The starting design is a nanobody that sits across a helix and neighboring strands of a bacterial nucleotidyltransferase domain-containing protein. Every structure and binding effect described here is predicted by computation, and none has been measured at the bench.

Target sequence: MVENQTGQPDQAEPRRYDALAAAEHIPEMVDRIVAAFDPAKIILFGSHARGDAHRWSDVDLLVVFDEAVDIREMTVAIRRVLRDIPAPKDIVVTDTAHLAEHGREIGTVFRPALRTGRVLYERT

Starting nanobody: QVQLQESGGGLVQAGGSLRLSCAASGNIRSFNLVGWYRQAPGKEREFVAAIFTGDFTIYADSVKGRFTISRDNAKNTVYLQMNSLKPEDTAVYYCASIPRRYWGQGTQVTVSS

Co-folded model of the target and the binder:
């Protein structure tokens, strides 16, 4: 698999789909997460949302469910369906009630995600 | 129950421009999330550009700086402005919803040298 460190290309360039920047995989990630788990919302945060990501910066996703879920098990399940996408990922899972209660707390991932994140998907 | 229809394809000289449209119809209460993909003969379909809620956009590196995706919500239409076209941009261009439940039938873009 193509590595996500340094950014130094190999002398023999891989096939185009193998060499895609992390951001180019975001639509596929959304597609798979929604198809498998039917979340209420997916929010991109971090460097990709701010516009200062490098080619192999982590794709930071906050995945929000309508009801409380087992955070650890759901995170693992989401990472599993995204496993073969060659981009580094950081998956954070929450639910609507938790986000409403704690989304403004300083020092949590939720506050910057809600303030400067980009909504990639919201169930209507 | 959403239908997507691409238009605006055609034959253009290298260096030229085309604007593709992706019009949505049917039950489209909140059709805001669209990706453009393309497939050249004998190649796999590849990502071109996507537009998400608000003004957030993502582009494939191969088109960045040359293509611009935009949306007119009043018309339920997403556009792909393609400038500085190259022969390697020759492909059938498809729009699709995000998540990819609905696909258009495609529009041919041919760039001659």
């Amino acid at each position: 698999m193509v590595e996500n460190q340094t950014g130094q290309p190999d002398q023999a360039e891989p096939r185009r789909y193998d060499a895609l920047a992390a951001a180019e995989h975001i639509p596929e990630m959304v597609d798979r997460i929604v198809a498998a788990f039917d979340p209420a919302k997916i929010i991109l945060f971090g460097s990709h949302a701010r516009g200062d990501a490098h080619r192999w910066s982590d794709v930071d996703l906050l995945v929000v469910f309508d009801e409380a879920v087992d955070i650890r098990e759901m995170t693992v399940a989401i990472r599993r369906v995204l496993r073969d996408i060659p981009a580094p990922k950081d998956i954070v899972v929450t639910d609507t009630a938790h986000l409403a209660e704690h989304g403004r707390e300083i020092g949590t991932v939720f506050r910057p995600a809600l303030r400067t994140g980009r909504v990639l998907y919201e169930r209507t | 129950q959403v239908q997507l229809q691409e238009s605006g394809g055609g034959l253009v000289q290298a260096g030229g421009s085309l604007r593709l449209s992706c019009a949505a119809s049917g039950n489209i209460r909140s059709f805001n999330l669209v990706g453009w993909y393309r497939q050249a003969p004998g190649k796999e379909r590849e990502f071109v550009a996507a537009i998400f809620t608000g003004d957030f956009t993502i582009y494939a590196d191969s088109v960045k700086g040359r293509f611009t995706i935009s949306r007119d919500n009043a018309k339920n239409t997403v556009y792909l402005q393609m400038n500085s076209l190259k022969p390697e941009d020759t492909a059938v261009y498809y729009c699709a919803s995000i998540p990819r439940r609905y696909w258009g039938q495609g529009t041919q873009v041919t760039v001659s040298s």

Residues are numbered sequentially along each chain, not by an antibody scheme. In the binder's CDR2 loop, F52 rests on target L120, F56 on target L44, R118 and L120, and I58 on target A23 and I26. In CDR3, I98 and P99 cover target V30, D31, V34 and Y121, while R100 forms salt bridges with target E28 and D31. The framework joins in, with F47 against target E24 and P27 and D61 paired with target R55.

Substitutions are always in the binder, and each design is built on the best one so far, called the parent.

## Design 1: Aromatics and a charge reversal

What do F52Y, Y59F, I98F and R100E do together? Predicted affinity decreases sharply. E100 keeps a backbone hydrogen bond to target D31 but loses the salt bridges to E28 and D31, and the nanobody shifts its position. An acid beside two target acids is a plausible cause, though the other substitutions may contribute.

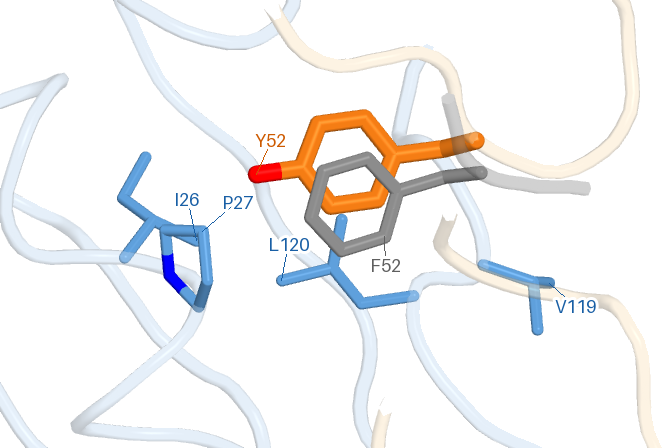
F52Y beside target I26, P27, V119 and L120, with the old side chain gray, the new one orange and target residues blue. The close-ups each come from a single predicted structure, whose polar contacts are dashed; the description keeps to bonds found in a majority of the models.

## Design 2: Changes in all three loops

How does the parent respond to L33K, I58T, I98L and P99N? The predicted effect is strongly negative, and the nanobody can no longer be placed reliably. Three nonpolar side chains become polar or charged, which may disrupt packing such as that of binder P99 on target V34 and Y121.

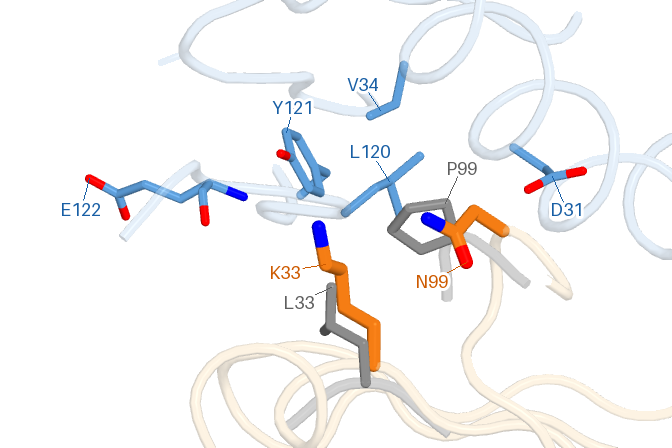
P99N and L33K, laid onto the parent's pose, near target D31, V34, L120 and Y121.

## Design 3: Threonine to isoleucine

What about T53I alone? It is predicted to stabilize the complex, and this design becomes the parent. The threonine only grazes target V119, whereas isoleucine lies against target Y121 and E122. Binder F52 also gains target I26, although R100 loses its salt bridge to target D31. Isoleucine keeps threonine's branched shape but is larger and nonpolar, which probably lets it cover more of the strand.

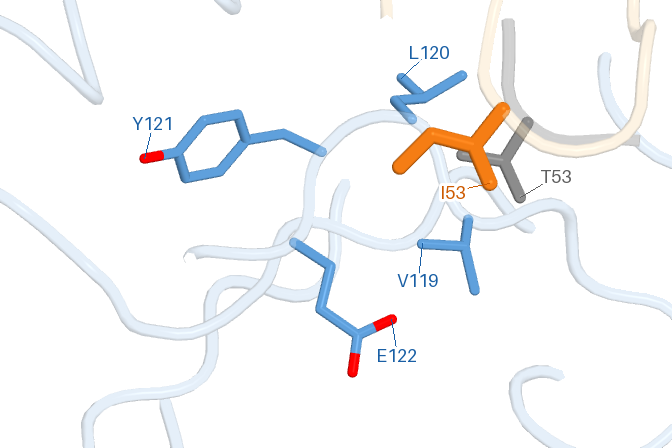
T53I beside target V119, L120, Y121 and E122.

## Design 4: Swaps within chemical families

Where do I53M, I58F and R100K lead? Predicted binding is greatly reduced. M53 still touches target Y121 and E122, and K100 retains the backbone hydrogen bond to target D31. F58 even adds target L44 to its neighbors. The contacts do not explain this loss.

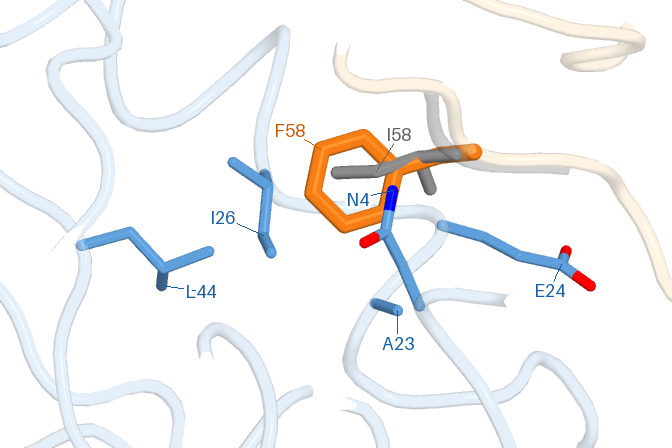
I58F with target A23, E24, I26 and L44.

## Design 5: Exchanging rings

What follows from N32H, F52L, F56G and R101S? They are predicted to destabilize the complex severely, and no dependable binding arrangement emerges. In the parent, the two phenylalanines together cover target I26, P27, L44, R118 and L120, while binder N32 and R101 make little or no contact. Losing both rings is therefore the likeliest explanation.

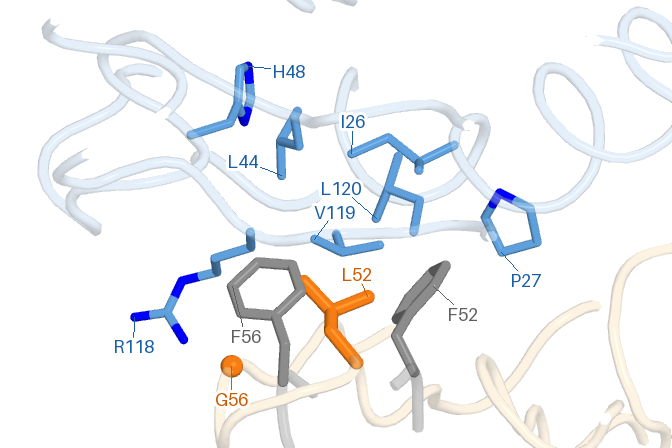
F52L and F56G near target I26, P27, L44, R118 and L120.

## Design 6: Charges in CDR2

How do D55E, F56R and I98V fare? Predicted affinity falls steeply, and the nanobody's placement is uncertain. Arginine at binder position 56 would bring a positive charge to two target leucines, L44 and L120, and to the already positive R118. That looks like a poor match, though it is not tested alone.

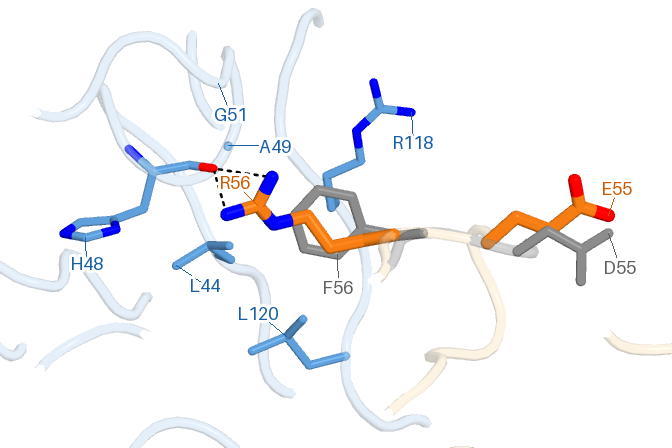
F56R and D55E near target L44, H48, R118 and L120.

## Design 7: Phenylalanine to glutamine

What does F56Q do by itself? Its predicted effect is strongly negative, again with no trustworthy pose. This time the loss belongs to a single substitution. A flexible, polar glutamine presumably cannot replace the broad nonpolar face that phenylalanine presents to target L44, R118 and L120.

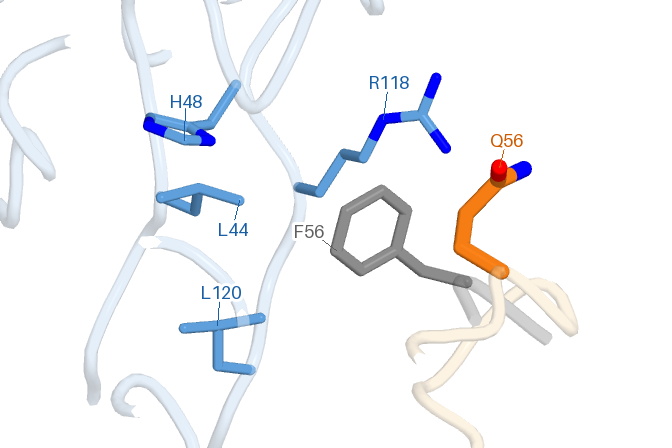
F56Q with target L44, H48, R118 and L120.

## Design 8: CDR1 and position 53

What happens with S30A, N32R and I53G? Predicted binding is reduced. A30 stays clear of the target, and R32 merely brushes target E122 and T124. Glycine gives up the isoleucine's packing on target Y121 and E122, and binder F52 loses target I26. This largely reverses the contact gains of T53I, suggesting that the side chain at 53 matters.

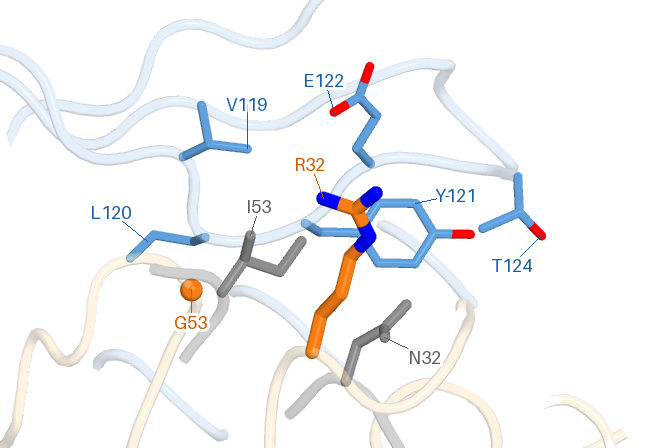
I53G and N32R beside target V119, Y121, E122 and T124.

## Design 9: Two tyrosines and an alanine

What is the effect of F52Y, I58Y and P99A? Predicted affinity decreases greatly, leaving no well-defined pose. Binder F52 and I58 both touch target I26 in the parent, so two tyrosines might crowd that spot. Alanine may also weaken the proline's contact with target V34.

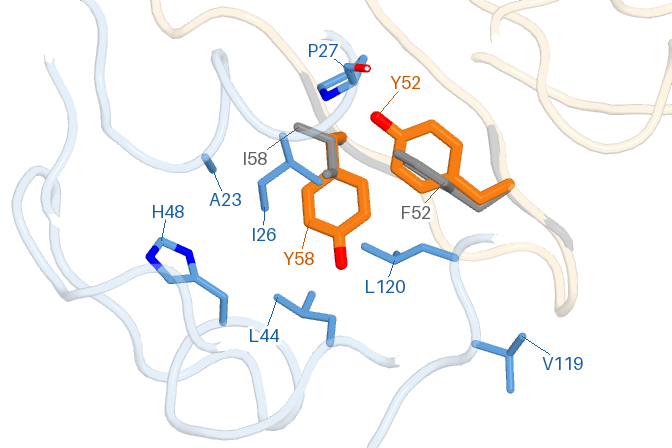
F52Y and I58Y, laid onto the parent's pose, near target A23, I26, P27 and L120.

## Design 10: Hydroxyls, an amide and a lysine

How does the combination of F56Y, I58T, P99N and R101K compare? It is predicted to destabilize the complex. Y56 keeps the ring's contacts and adds target I26, and T58 hydrogen bonds to the backbone of target A23. N99 trades packing on target V34 for a backbone hydrogen bond to D31, while K101 finds no lasting partner. Polar groups must shed water to enter an interface, and the new bonds may not repay that cost.

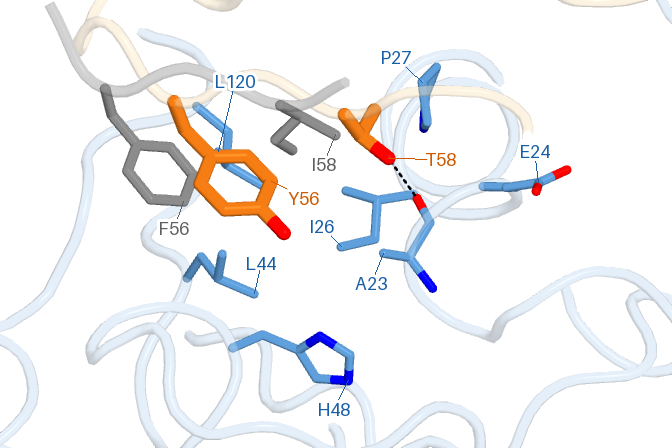
F56Y and I58T with target A23, I26, P27, L44 and L120.

## Design 11: Along CDR2

What comes of A50S, F52M and I53Q? The predicted effect is negative. S50 settles against target P27, and M52 loses target I26 but reaches V30. Q53 moves from target Y121 and E122 to V119 and L120, forming a backbone-to-backbone hydrogen bond with the latter. Flexible side chains may pack less well here than the ring and branched chain they replace, but the contacts give no clear answer.

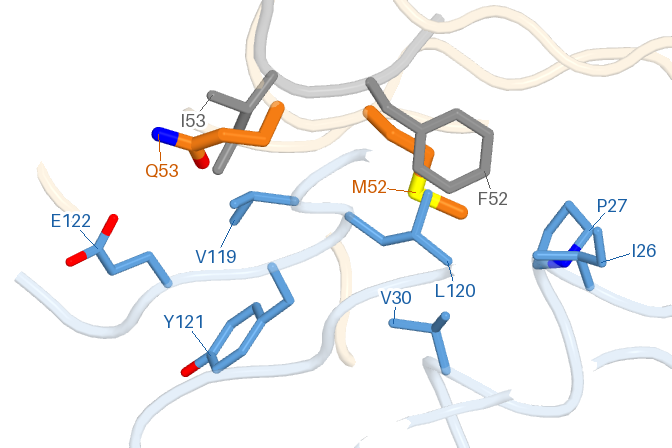
F52M and I53Q near target I26, P27, V30, V119 and L120.

## Design 12: Position 54 and CDR3

Which way do G54S, P99L and R101K move things? Predicted affinity increases, and all three pass into the new parent. S54 hydrogen bonds to the backbone of target V119, where glycine has no lasting contact. L99 spreads beyond target V34 to V30, D31 and Y121, and K101 forms salt bridges with target E28 and D31.

Each could help, so none gets sole credit. The same lysine lacks these bridges in design 10, which suggests that its reach depends on its neighbors.

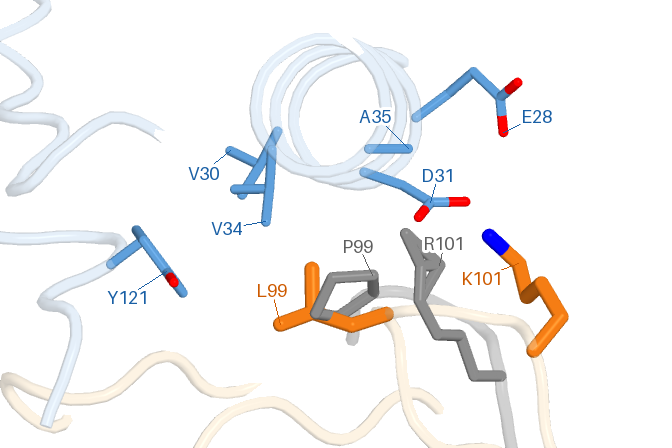
P99L and R101K with target E28, V30, D31, V34 and Y121.

## Design 13: Across CDR2 and CDR3

What do I53R, F56Y, I98L and L99N do to this parent? Predicted binding is much reduced. R53 gains a salt bridge to target E122, but the pose moves, Y56 lacks the contact with target L120, and binder K101 loses both salt bridges. N99 has only a backbone hydrogen bond to target D31, with L98 taking over part of the lost packing. The rearrangement seems to cost more than the new contacts return.

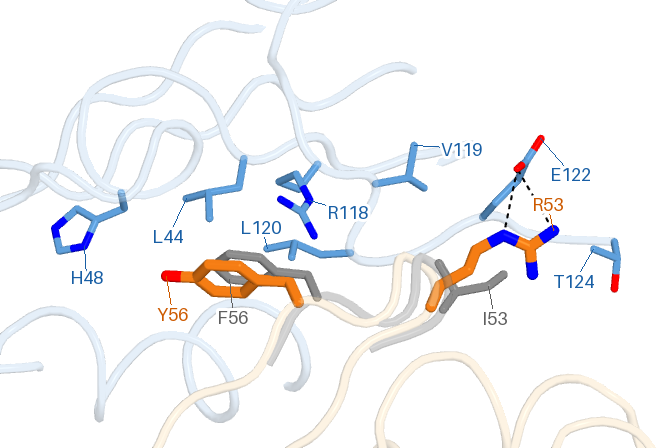
I53R and F56Y near target L44, R118, V119, L120 and E122.

## Design 14: CDR1 and position 58

How about I28S, S30A, N32Q and I58V? The predicted effect is positive, and this design becomes the parent. Glutamine is one carbon longer than asparagine, and Q32 now reaches target Y121 and hydrogen bonds to the backbone of E122. V58 keeps target P27, while S28 and A30 remain off the interface.

Binder L33 also gains target P27 and V30, though some packing disappears, including that of L99 on target V34. Q32 is a likely contributor, but no design isolates it.

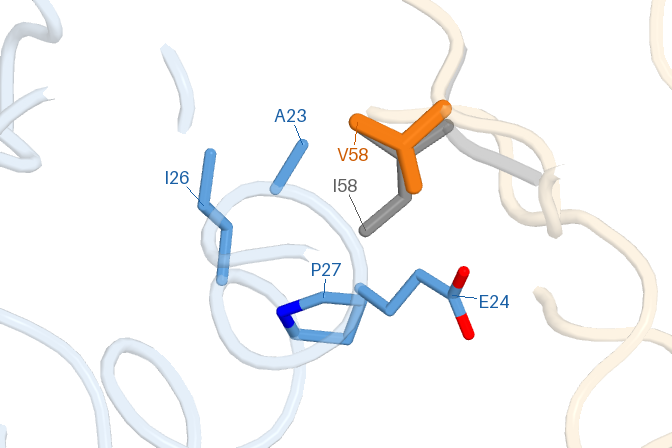
I58V beside target A23, E24, I26 and P27.

## Design 15: Two prolines and a phenylalanine

What results from L33F, A50P and L99P? They are predicted to destabilize the complex strongly. F33 loses the leucine's hold on target P27 and V30, although P50 still touches P27. P99 exchanges target D31 and Y121 for V34, and binder K101 loses its salt bridge to D31. The ring may fit poorly, and the prolines may constrain the backbone unfavorably.

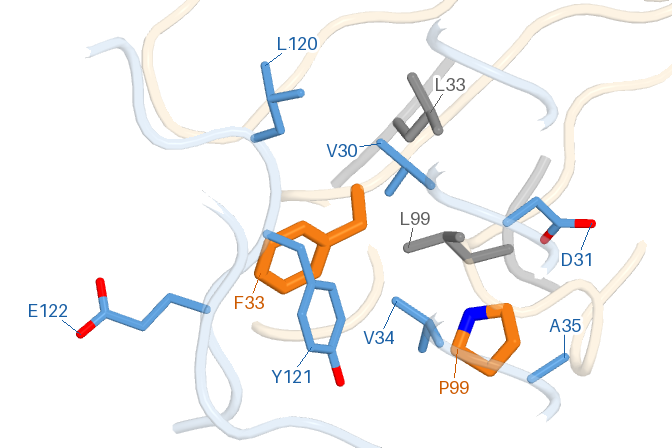
L99P and L33F near target V30, D31, V34, L120 and Y121.

## Design 16: Lysine to valine

What does K101V do on its own? Predicted affinity decreases. The lysine forms a salt bridge with target D31, while the short, uncharged valine makes no sustained contact. With nothing else substituted, the missing charge pair is the most direct explanation.

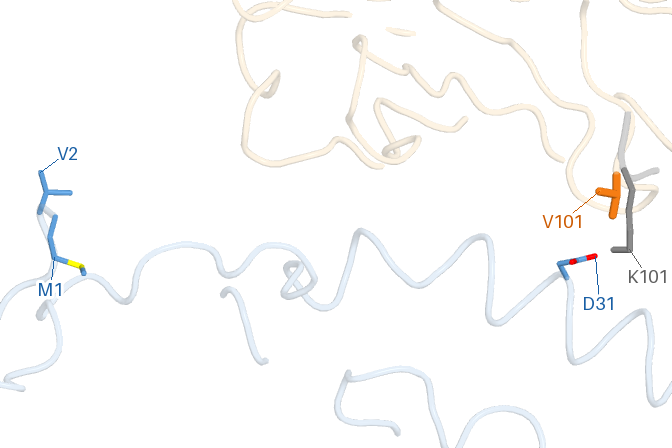
K101V with target M1, V2 and D31.

## What this target wants

Design 14 is the best overall, with a confidently modelled interface and predicted binding much improved over the start. It carries I28S, S30A, N32Q, T53I, G54S, I58V, P99L and R101K.

Final nanobody: QVQLQESGGGLVQAGGSLRLSCAASGNSRAFQLVGWYRQAPGKEREFVAAIFISDFTVYADSVKGRFTISRDNAKNTVYLQMNSLKPEDTAVYYCASILRKYWGQGTQVTVSS

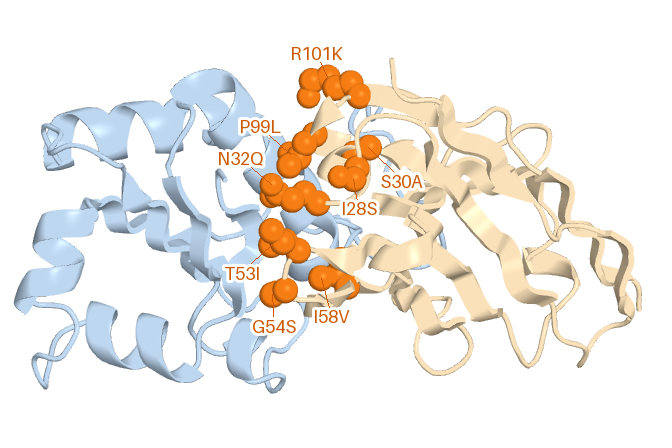
The final complex, with the target pale blue, the binder pale orange and side chains that differ from the start as orange spheres.

The predictions favor a nonpolar center built on CDR2. The clearest evidence is for phenylalanine at binder position 56, against target L44, R118 and L120, and isoleucine at 53, along the strand holding target V119 and L120. F52 spans helix and strand, and every design replacing it fares worse, though always with other substitutions present. Binder L33, F47, A50 and V58 surround target P27, and L99 lies against target D31 and Y121.

Around this center, the predictions favor polar groups with definite partners. Lysine at 101 pairs with target D31, and framework D61 with target R55. Serine at 54 and glutamine at 32 bond to the target backbone at V119 and E122, although their support comes only from combined substitutions.

The predictions argue against removing the ring at 56 or the salt bridge at 101. More tentatively, they disfavor an acid at 100, aromatics at 33 or 58, and asparagine at 99. Extra contacts alone do not ensure better predicted binding, and the favored designs add theirs while keeping both CDR2 phenylalanines in place.